The target is an Hpt domain-containing protein from Eubacteriales.

Target sequence: MSENLKTELLSQGVDYATALERFMGKEELYKRFLVKFLADDNFNQLEANIGCRNIEEAFKCAHTIKGLCGNLGFDNLLEEDAQIVEILRSGSMDGVEELFETLSTKYHKLCETIKKYE

Starting nanobody, numbered sequentially along the chain: EVQLVESGGGLVQPGGSLRLSCAASGFPSSFLFSIGWVRRAPGKGEELVARYSSALGTTSYADSVKGRFTISADISKNTAYLQMNSLRVEDTAVYYCAKSYFMGSGNRSEPDYWGQGTLVTVSS

A model of the two together, with the target as the first chain:
């Protein structure tokens, strides 16, 4: 895996070392799942369900994203997504749109970084 | 709605076999998850019997069942299976299907979703 990719991930707050351990220290395997994250549709579905205020479906998407981020070490995304999950779990939308705006900025930056080295 | 539905439990004699199924529905697609079977016998705590991790396609088993139980998954059907061979009286328990979006161990390894459980009784 490129040292530049690792450096950029670390600079964004990705917990690279802990995530790599979940992939048995196999950097090529970890990179393969980073690339697979680019094709995951849960972020787009979260955006759509927040927009139409479907709390139940938004929760499912946010919860799935939380799992993906936890596995891949995206602690930077978890800052917002975990909060979104808990608000939606309570049956509320209060503050979700603001959190989502921040999440979206971080998500797109992270995806651009991964695409650069794919 | 999100559901895990177990089936395949029942009464079987020692040495016999059962195949448990766990059908998942209502879940958003995810490429990183784990699914497994946890059992609870009378007077005992919960024991993680078998686990399938999607990332590597790997499986793990409790020492008590190694060589006798096999977990598998059919991703296209959103279904996990537990093949239980050479059953013993000690395998008598309620078996729960459990799914986690997190693949690791530790505090984050607790399942996010549980089924209702299916009873397996091994008795003469």

All structures and effects described here come from computation, not experiment.

## Variant 1: positions 32 and 101

Replacing the binder's L with F at position 32 and Y with Q at position 101 is predicted to be neutral. In CDR1, F32 keeps leucine's contacts with target F33, L68, N71 and L72 and also reaches F23. In CDR3, Q101 loses target T64 but hydrogen-bonds to H63. Gains and losses may cancel, and the starting sequence remains the working design.

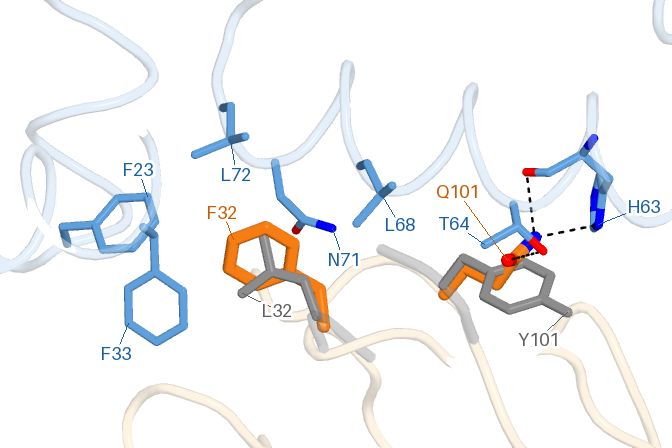
L to F at position 32 and Y to Q at position 101, with old side chains gray, new ones orange and target residues, including F33, H63 and N71, blue. The close-ups each come from a single predicted structure, whose polar contacts are dashed; the discussion ignores those that don't recur across predictions.

## Variant 2: positions 101 and 102

Y to S at position 101 with F to D at position 102 scores far below the working design. The original rings rest against target H63 and T64 (Y101) and R22, G70 and N71 (F102). The variant cannot be placed reliably, perhaps because two small polar residues cover too little of that surface.

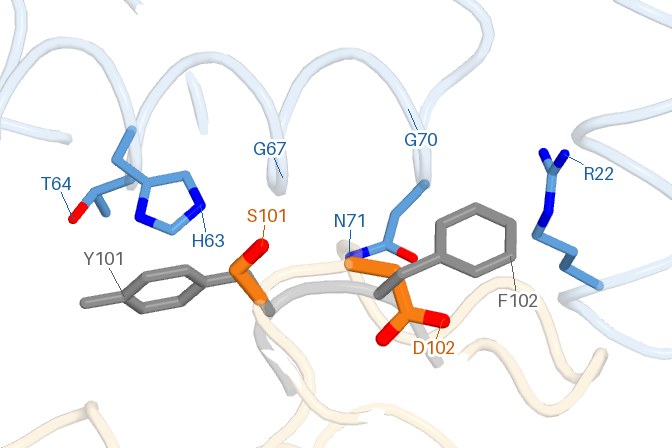
Y to S at position 101 and F to D at position 102, overlaid on the earlier pose near target R22, H63 and N71.

## Variant 3: positions 102 and 105

The modelled interface improves with F to D at position 102 and S to L at position 105, and both enter the working design. D102 trades aromatic packing for a salt bridge to target R22. L105 makes no stable contact, and binder D112 loses target H63. Charge pairing plausibly helps, though neither replacement is isolated. The result also casts suspicion on S101 in the previous variant.

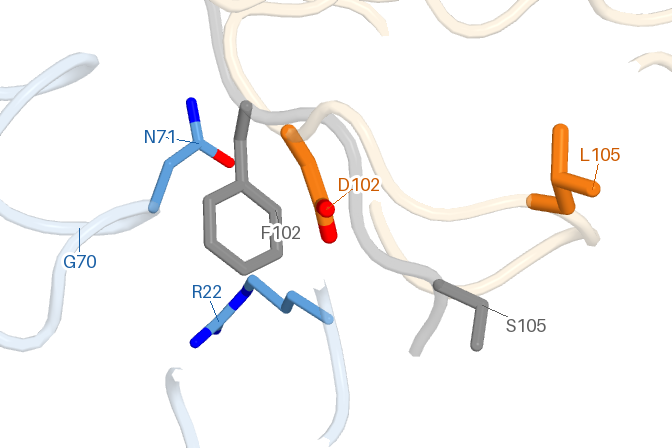
F to D at position 102 and S to L at position 105, with target R22, G70 and N71.

## Variant 4: positions 28 and 31

P to L at position 28 plus F to W at position 31 is predicted to be severely damaging. In the working design, P28 lies against target K60, and F31 sits among target F33, K36, F37, D40 and L68. No dependable pose emerges, and either larger side chain could disturb CDR1.

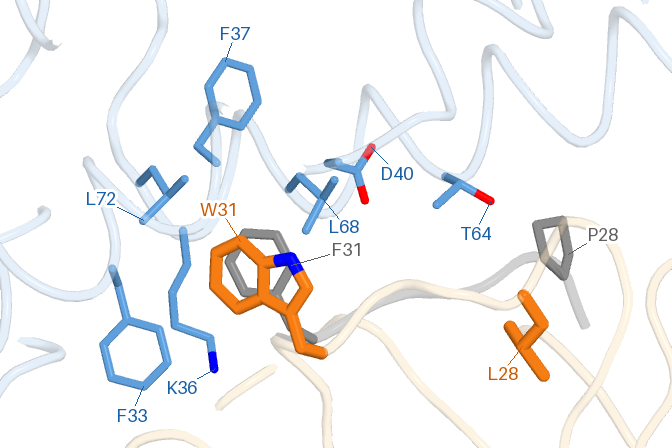
P to L at position 28 and F to W at position 31, near target F33, F37 and L68.

## Variant 5: position 102

D to G at position 102 is predicted to impair binding greatly. Glycine cannot form the salt bridge to target R22, and the binder's placement becomes uncertain. Both the lost charge and a more flexible CDR3 may contribute.

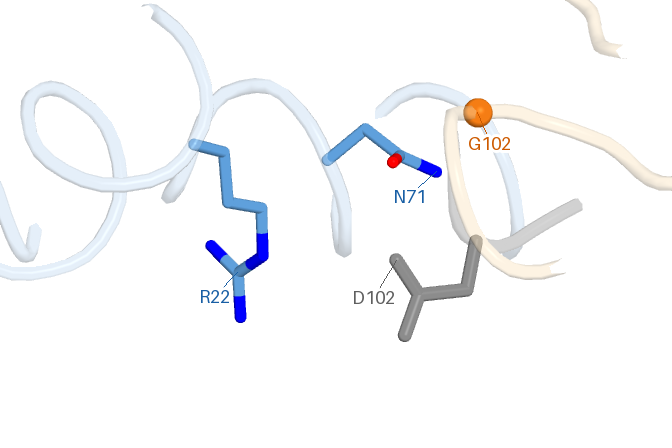
D to G at position 102, with target R22 and N71.

## Variant 6: positions 101 and 103

With Y to F at position 101 and M to F at position 103, the modelled interface deteriorates sharply. The first removes the hydroxyl available to bond with target T64. The second puts a rigid ring where flexible methionine fits against target F23 and N71. Without a reliable pose, their contributions remain unclear.

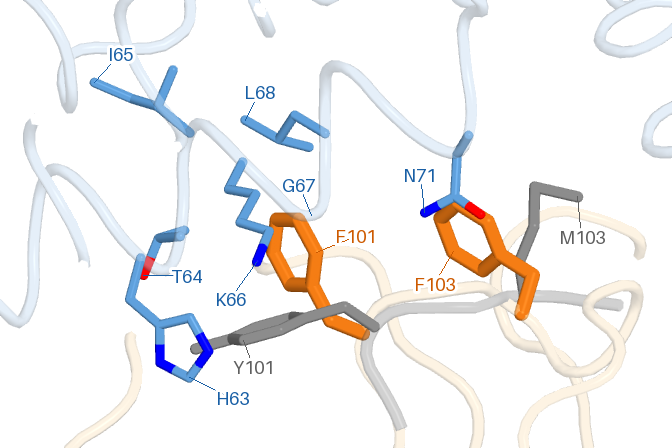
Y to F at position 101 and M to F at position 103, overlaid on the earlier pose near target H63, T64 and N71.

## Variant 7: positions 29 and 113

S to N at position 29 with Y to G at position 113 is predicted to be highly deleterious, leaving the complex poorly defined. Binder S29 bonds to target N42 through its backbone, which asparagine could in principle also do. Losing the hydrogen bond from Y113 to target H63 seems the likelier cause.

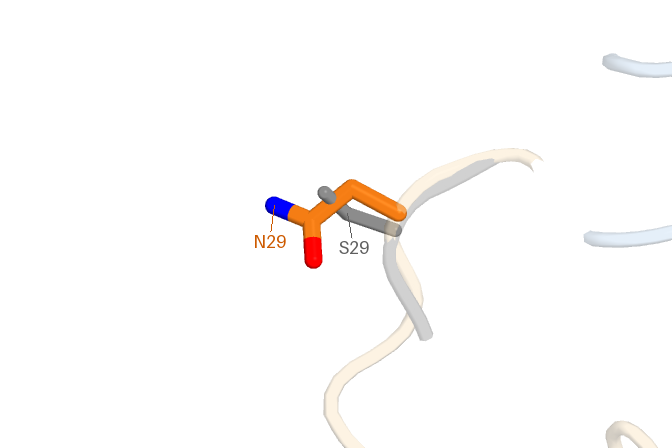
S to N at position 29, with no target residue close enough to draw.

## Variant 8: position 31

On its own, F to W at position 31 scores far below the working design and yields no convincing pose. The indole is probably too bulky for the site that phenylalanine fills beside target F33, F37 and L68. This replacement could suffice to explain variant 4.

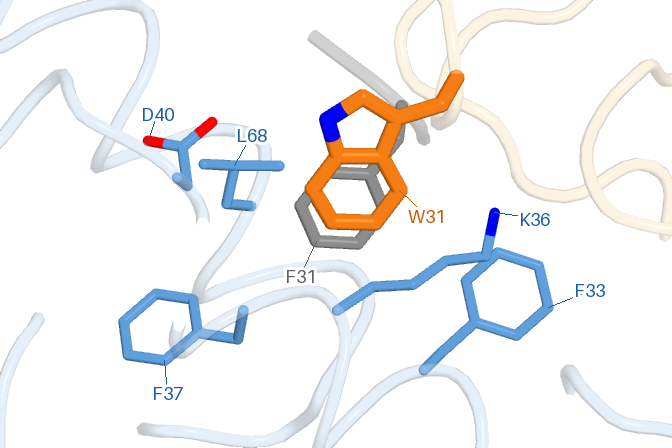
F to W at position 31, with target F33, K36, F37, D40 and L68.

## Variant 9: position 113

Y to A at position 113 is predicted to be very damaging. A methyl group cannot reproduce tyrosine's hydrogen bond to target H63, and the binder has no clear placement. This modest-looking contact may matter, or the ring may support the shape of CDR3.

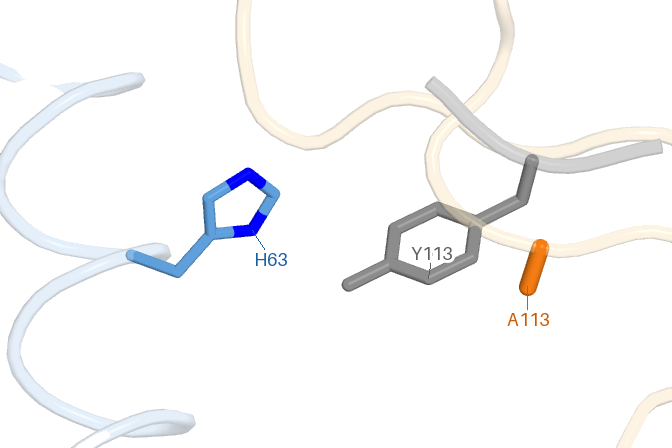
Y to A at position 113, with target H63.

## Variant 10: positions 30 and 31

The modelled interface deteriorates greatly after S to G at position 30 and F to Y at position 31. Binder S30 only grazes target T64 and L68, whereas F31 is closely surrounded. The new pose is uncertain, but a hydroxyl may be hard to accommodate near target F33 and F37, and glycine may loosen CDR1.

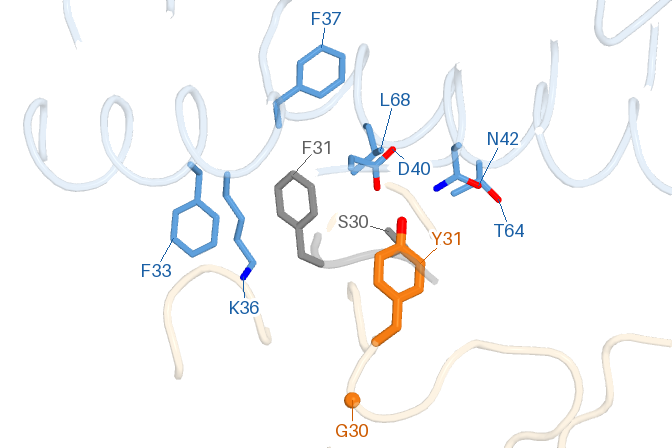
S to G at position 30 and F to Y at position 31, overlaid on the earlier pose near target F33, F37 and T64.

## Variant 11: positions 32 and 102

Together, L to I at position 32 and D to E at position 102 are predicted to impair binding severely. No trustworthy pose results, although both preserve chemical class. Earlier branching may spoil leucine's fit against target F23, F33, L68 and L72, while a longer acid may pair less well with target R22.

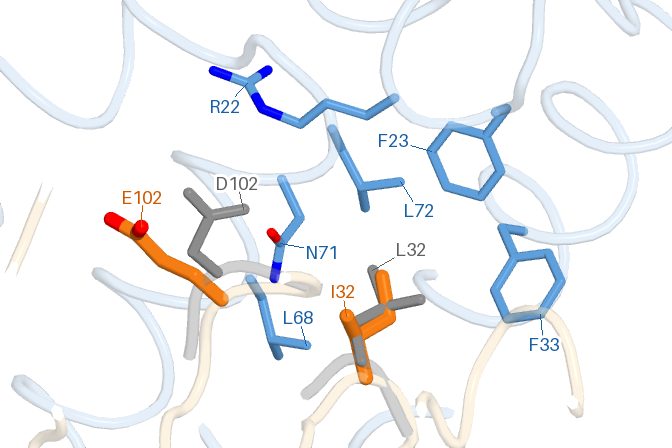
L to I at position 32 and D to E at position 102, near target R22, F33 and L68.

## Variant 12: positions 102 and 113

D to T at position 102 with Y to W at position 113 scores far below the working design, with no settled placement. Threonine lacks the charge that pairs with target R22, and tryptophan changes the size and bonding geometry offered to target H63. Either could be responsible.

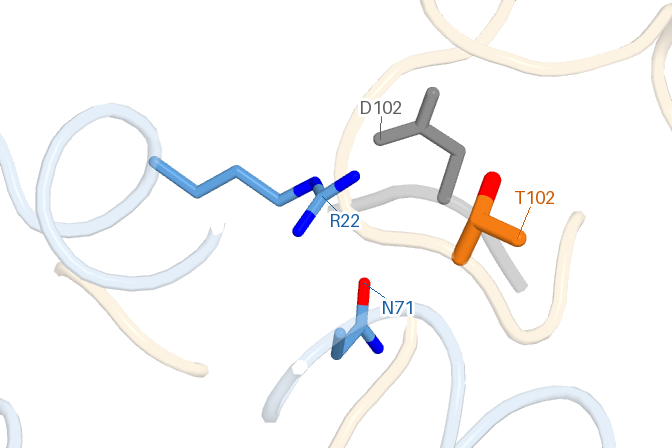
D to T at position 102, with target R22 and N71.

## Variant 13: position 109

S to F at position 109 is predicted to be advantageous and joins the working design. Neither residue touches the target steadily, so the effect appears indirect, perhaps through the shape of CDR3. Binder L105 now meets target F23, binder L56 shifts from target M24 to L29, and binder Y101 loses its hydrogen bond to target T64.

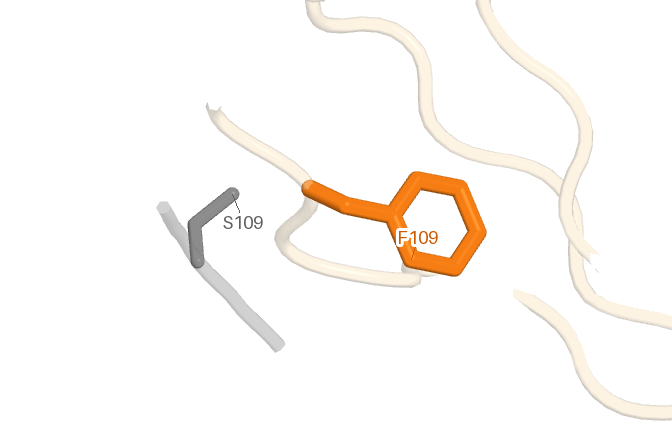
S to F at position 109, with the old binder overlaid on the new pose and no target residue near enough to draw.

## Variant 14: positions 32 and 56

L to I at position 32 plus L to V at position 56 is predicted to be strongly deleterious. I32 keeps leucine's partners, but the shorter V56 in CDR2 only brushes target L29, and binder L105 loses target F23. Poorer packing may outweigh the relief of binder R108 moving away from like-charged target R22. Isoleucine, shared with variant 11, also remains suspect.

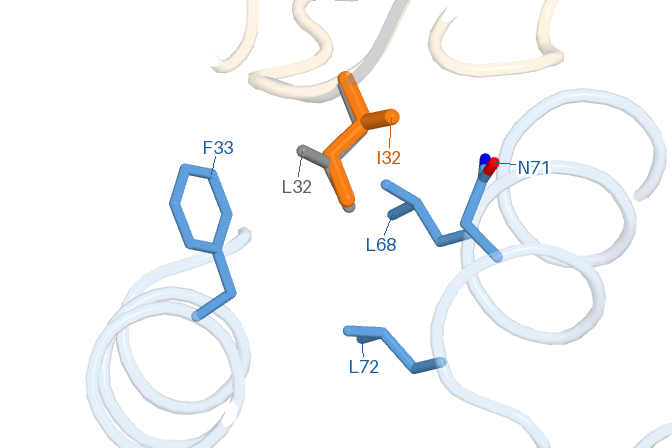
L to I at position 32, with target F33, L68, N71 and L72.

## Variant 15: positions 31 and 55

With F to H at position 31 and A to E at position 55, the modelled interface deteriorates drastically. Both original residues contact target F33. The variant has no credible pose, possibly because a polar ring and a carboxylate are costly to bury against that hydrophobic surface.

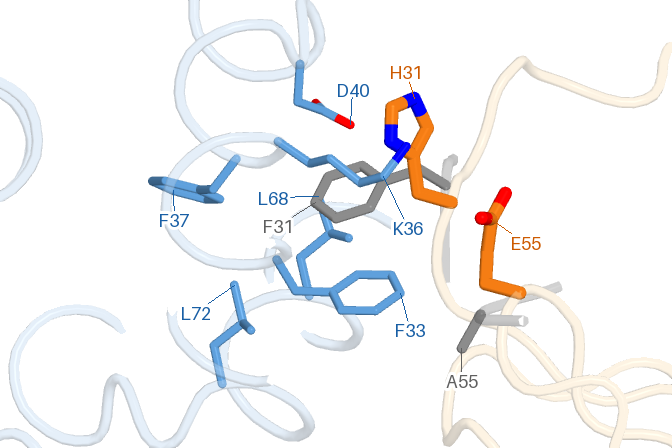
F to H at position 31 and A to E at position 55, near target F33, F37 and L68.

## Variant 16: positions 32 and 56

L to H at position 32 with L to F at position 56 scores far below the working design, and its placement is unresolved. Histidine brings polarity to leucine's site among target F33, L68 and L72, while phenylalanine may crowd target L29. The two effects cannot be separated.

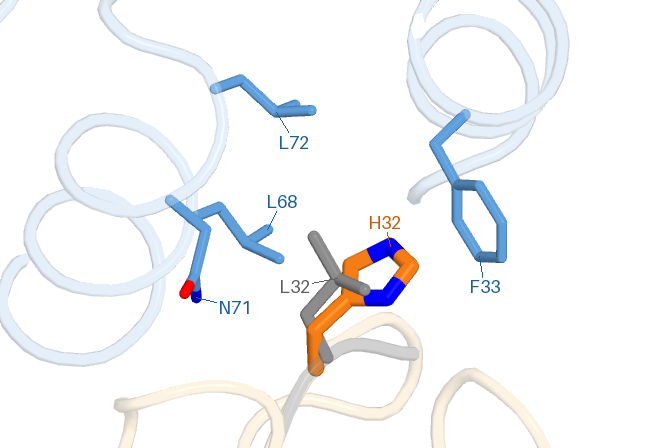
L to H at position 32, overlaid on the earlier pose with target F33, L68, N71 and L72.

## Variant 17: positions 28 and 107

P to T at position 28 and N to R at position 107 are jointly predicted to be beneficial, and both are kept. T28 retains proline's contact with target K60, adds C61, and hydrogen-bonds to target N42 and T64. R107 gains packing against target R22 despite their like charges, as binder R108 moves away. Binder Y113 gains packing with target H63, while L105 loses target F23. The new hydrogen bonds are a plausible explanation, but neither replacement is tested alone.

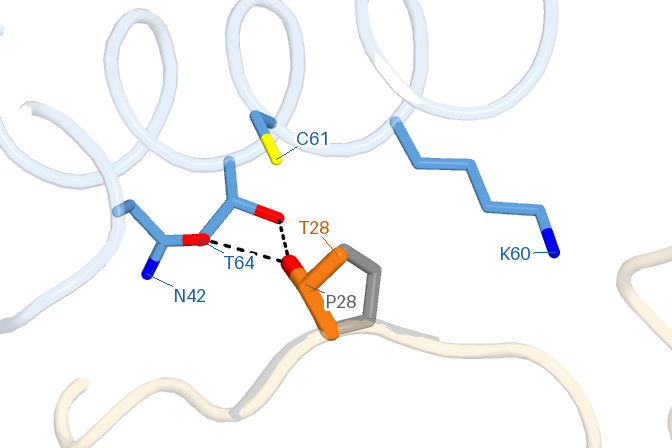
P to T at position 28, with target N42, K60, C61 and T64.

## Variant 18: positions 28 and 107

T to W at position 28 with R to Q at position 107 is predicted to impair binding heavily. W28 holds none of threonine's contacts, and Q107 scarcely reaches target R22. The backbone bond from binder G26 to target K60 also disappears, as does Y113's packing against target H63. Tryptophan may be too large for this site, and neither replacement is kept.

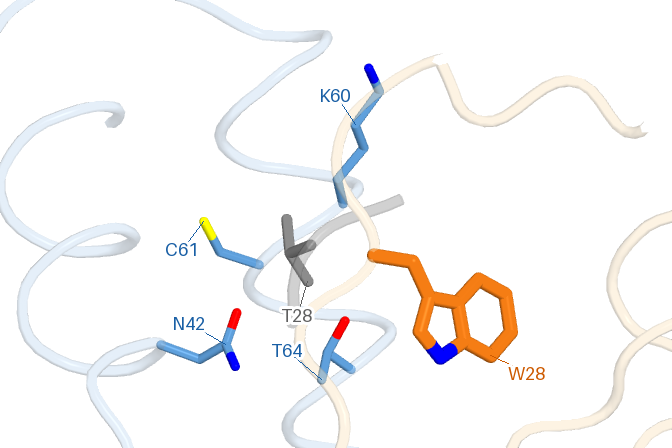
T to W at position 28, with target N42, K60, C61 and T64.

## What the predictions favor

Variant 17 is the best design and scores far above the start, with a confidently modelled interface. It carries the replacements T28, D102, L105, R107 and F109.

Final sequence: EVQLVESGGGLVQPGGSLRLSCAASGFTSSFLFSIGWVRRAPGKGEELVARYSSALGTTSYADSVKGRFTISADISKNTAYLQMNSLRVEDTAVYYCAKSYDMGLGRRFEPDYWGQGTLVTVSS

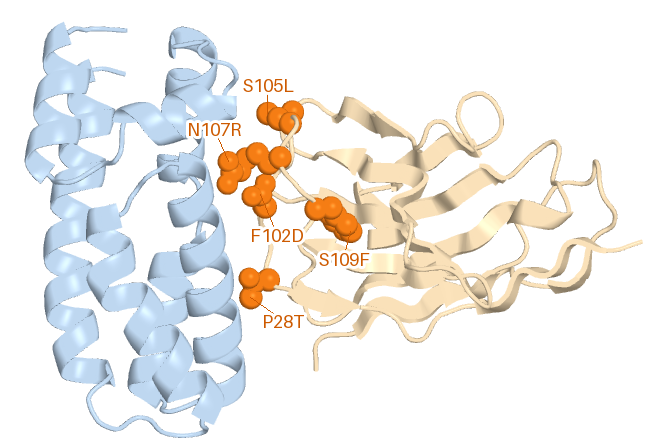
The final complex, with the target pale blue, the binder pale orange and side chains that differ from the start as orange spheres.

The predictions favor a closely fitted hydrophobic center, with binder F31 and L32 covering the target patch around F33, F37, L68 and L72. Phenylalanine at position 32 is tolerated, at least alongside Q101. Nearby, small polar T28 and the S29 backbone bond to target N42, and L56 reaches target L29.

In CDR3, they favor tyrosines at positions 101 and 113 against target H63 and flexible M103 against target F23, with the backbones of residues 101 and 103 bonding to target N71. Aspartate is preferred at position 102, although its salt bridge is absent from the final model, where M103 and R107 contact target R22. F109 helps without steady contact of its own.

The clearest replacements to avoid are tryptophan at position 31, glycine at 102 and alanine at 113. Paired replacements also argue, less directly, against polar rings at positions 31 and 32, isoleucine at 32 and bulky side chains at 28.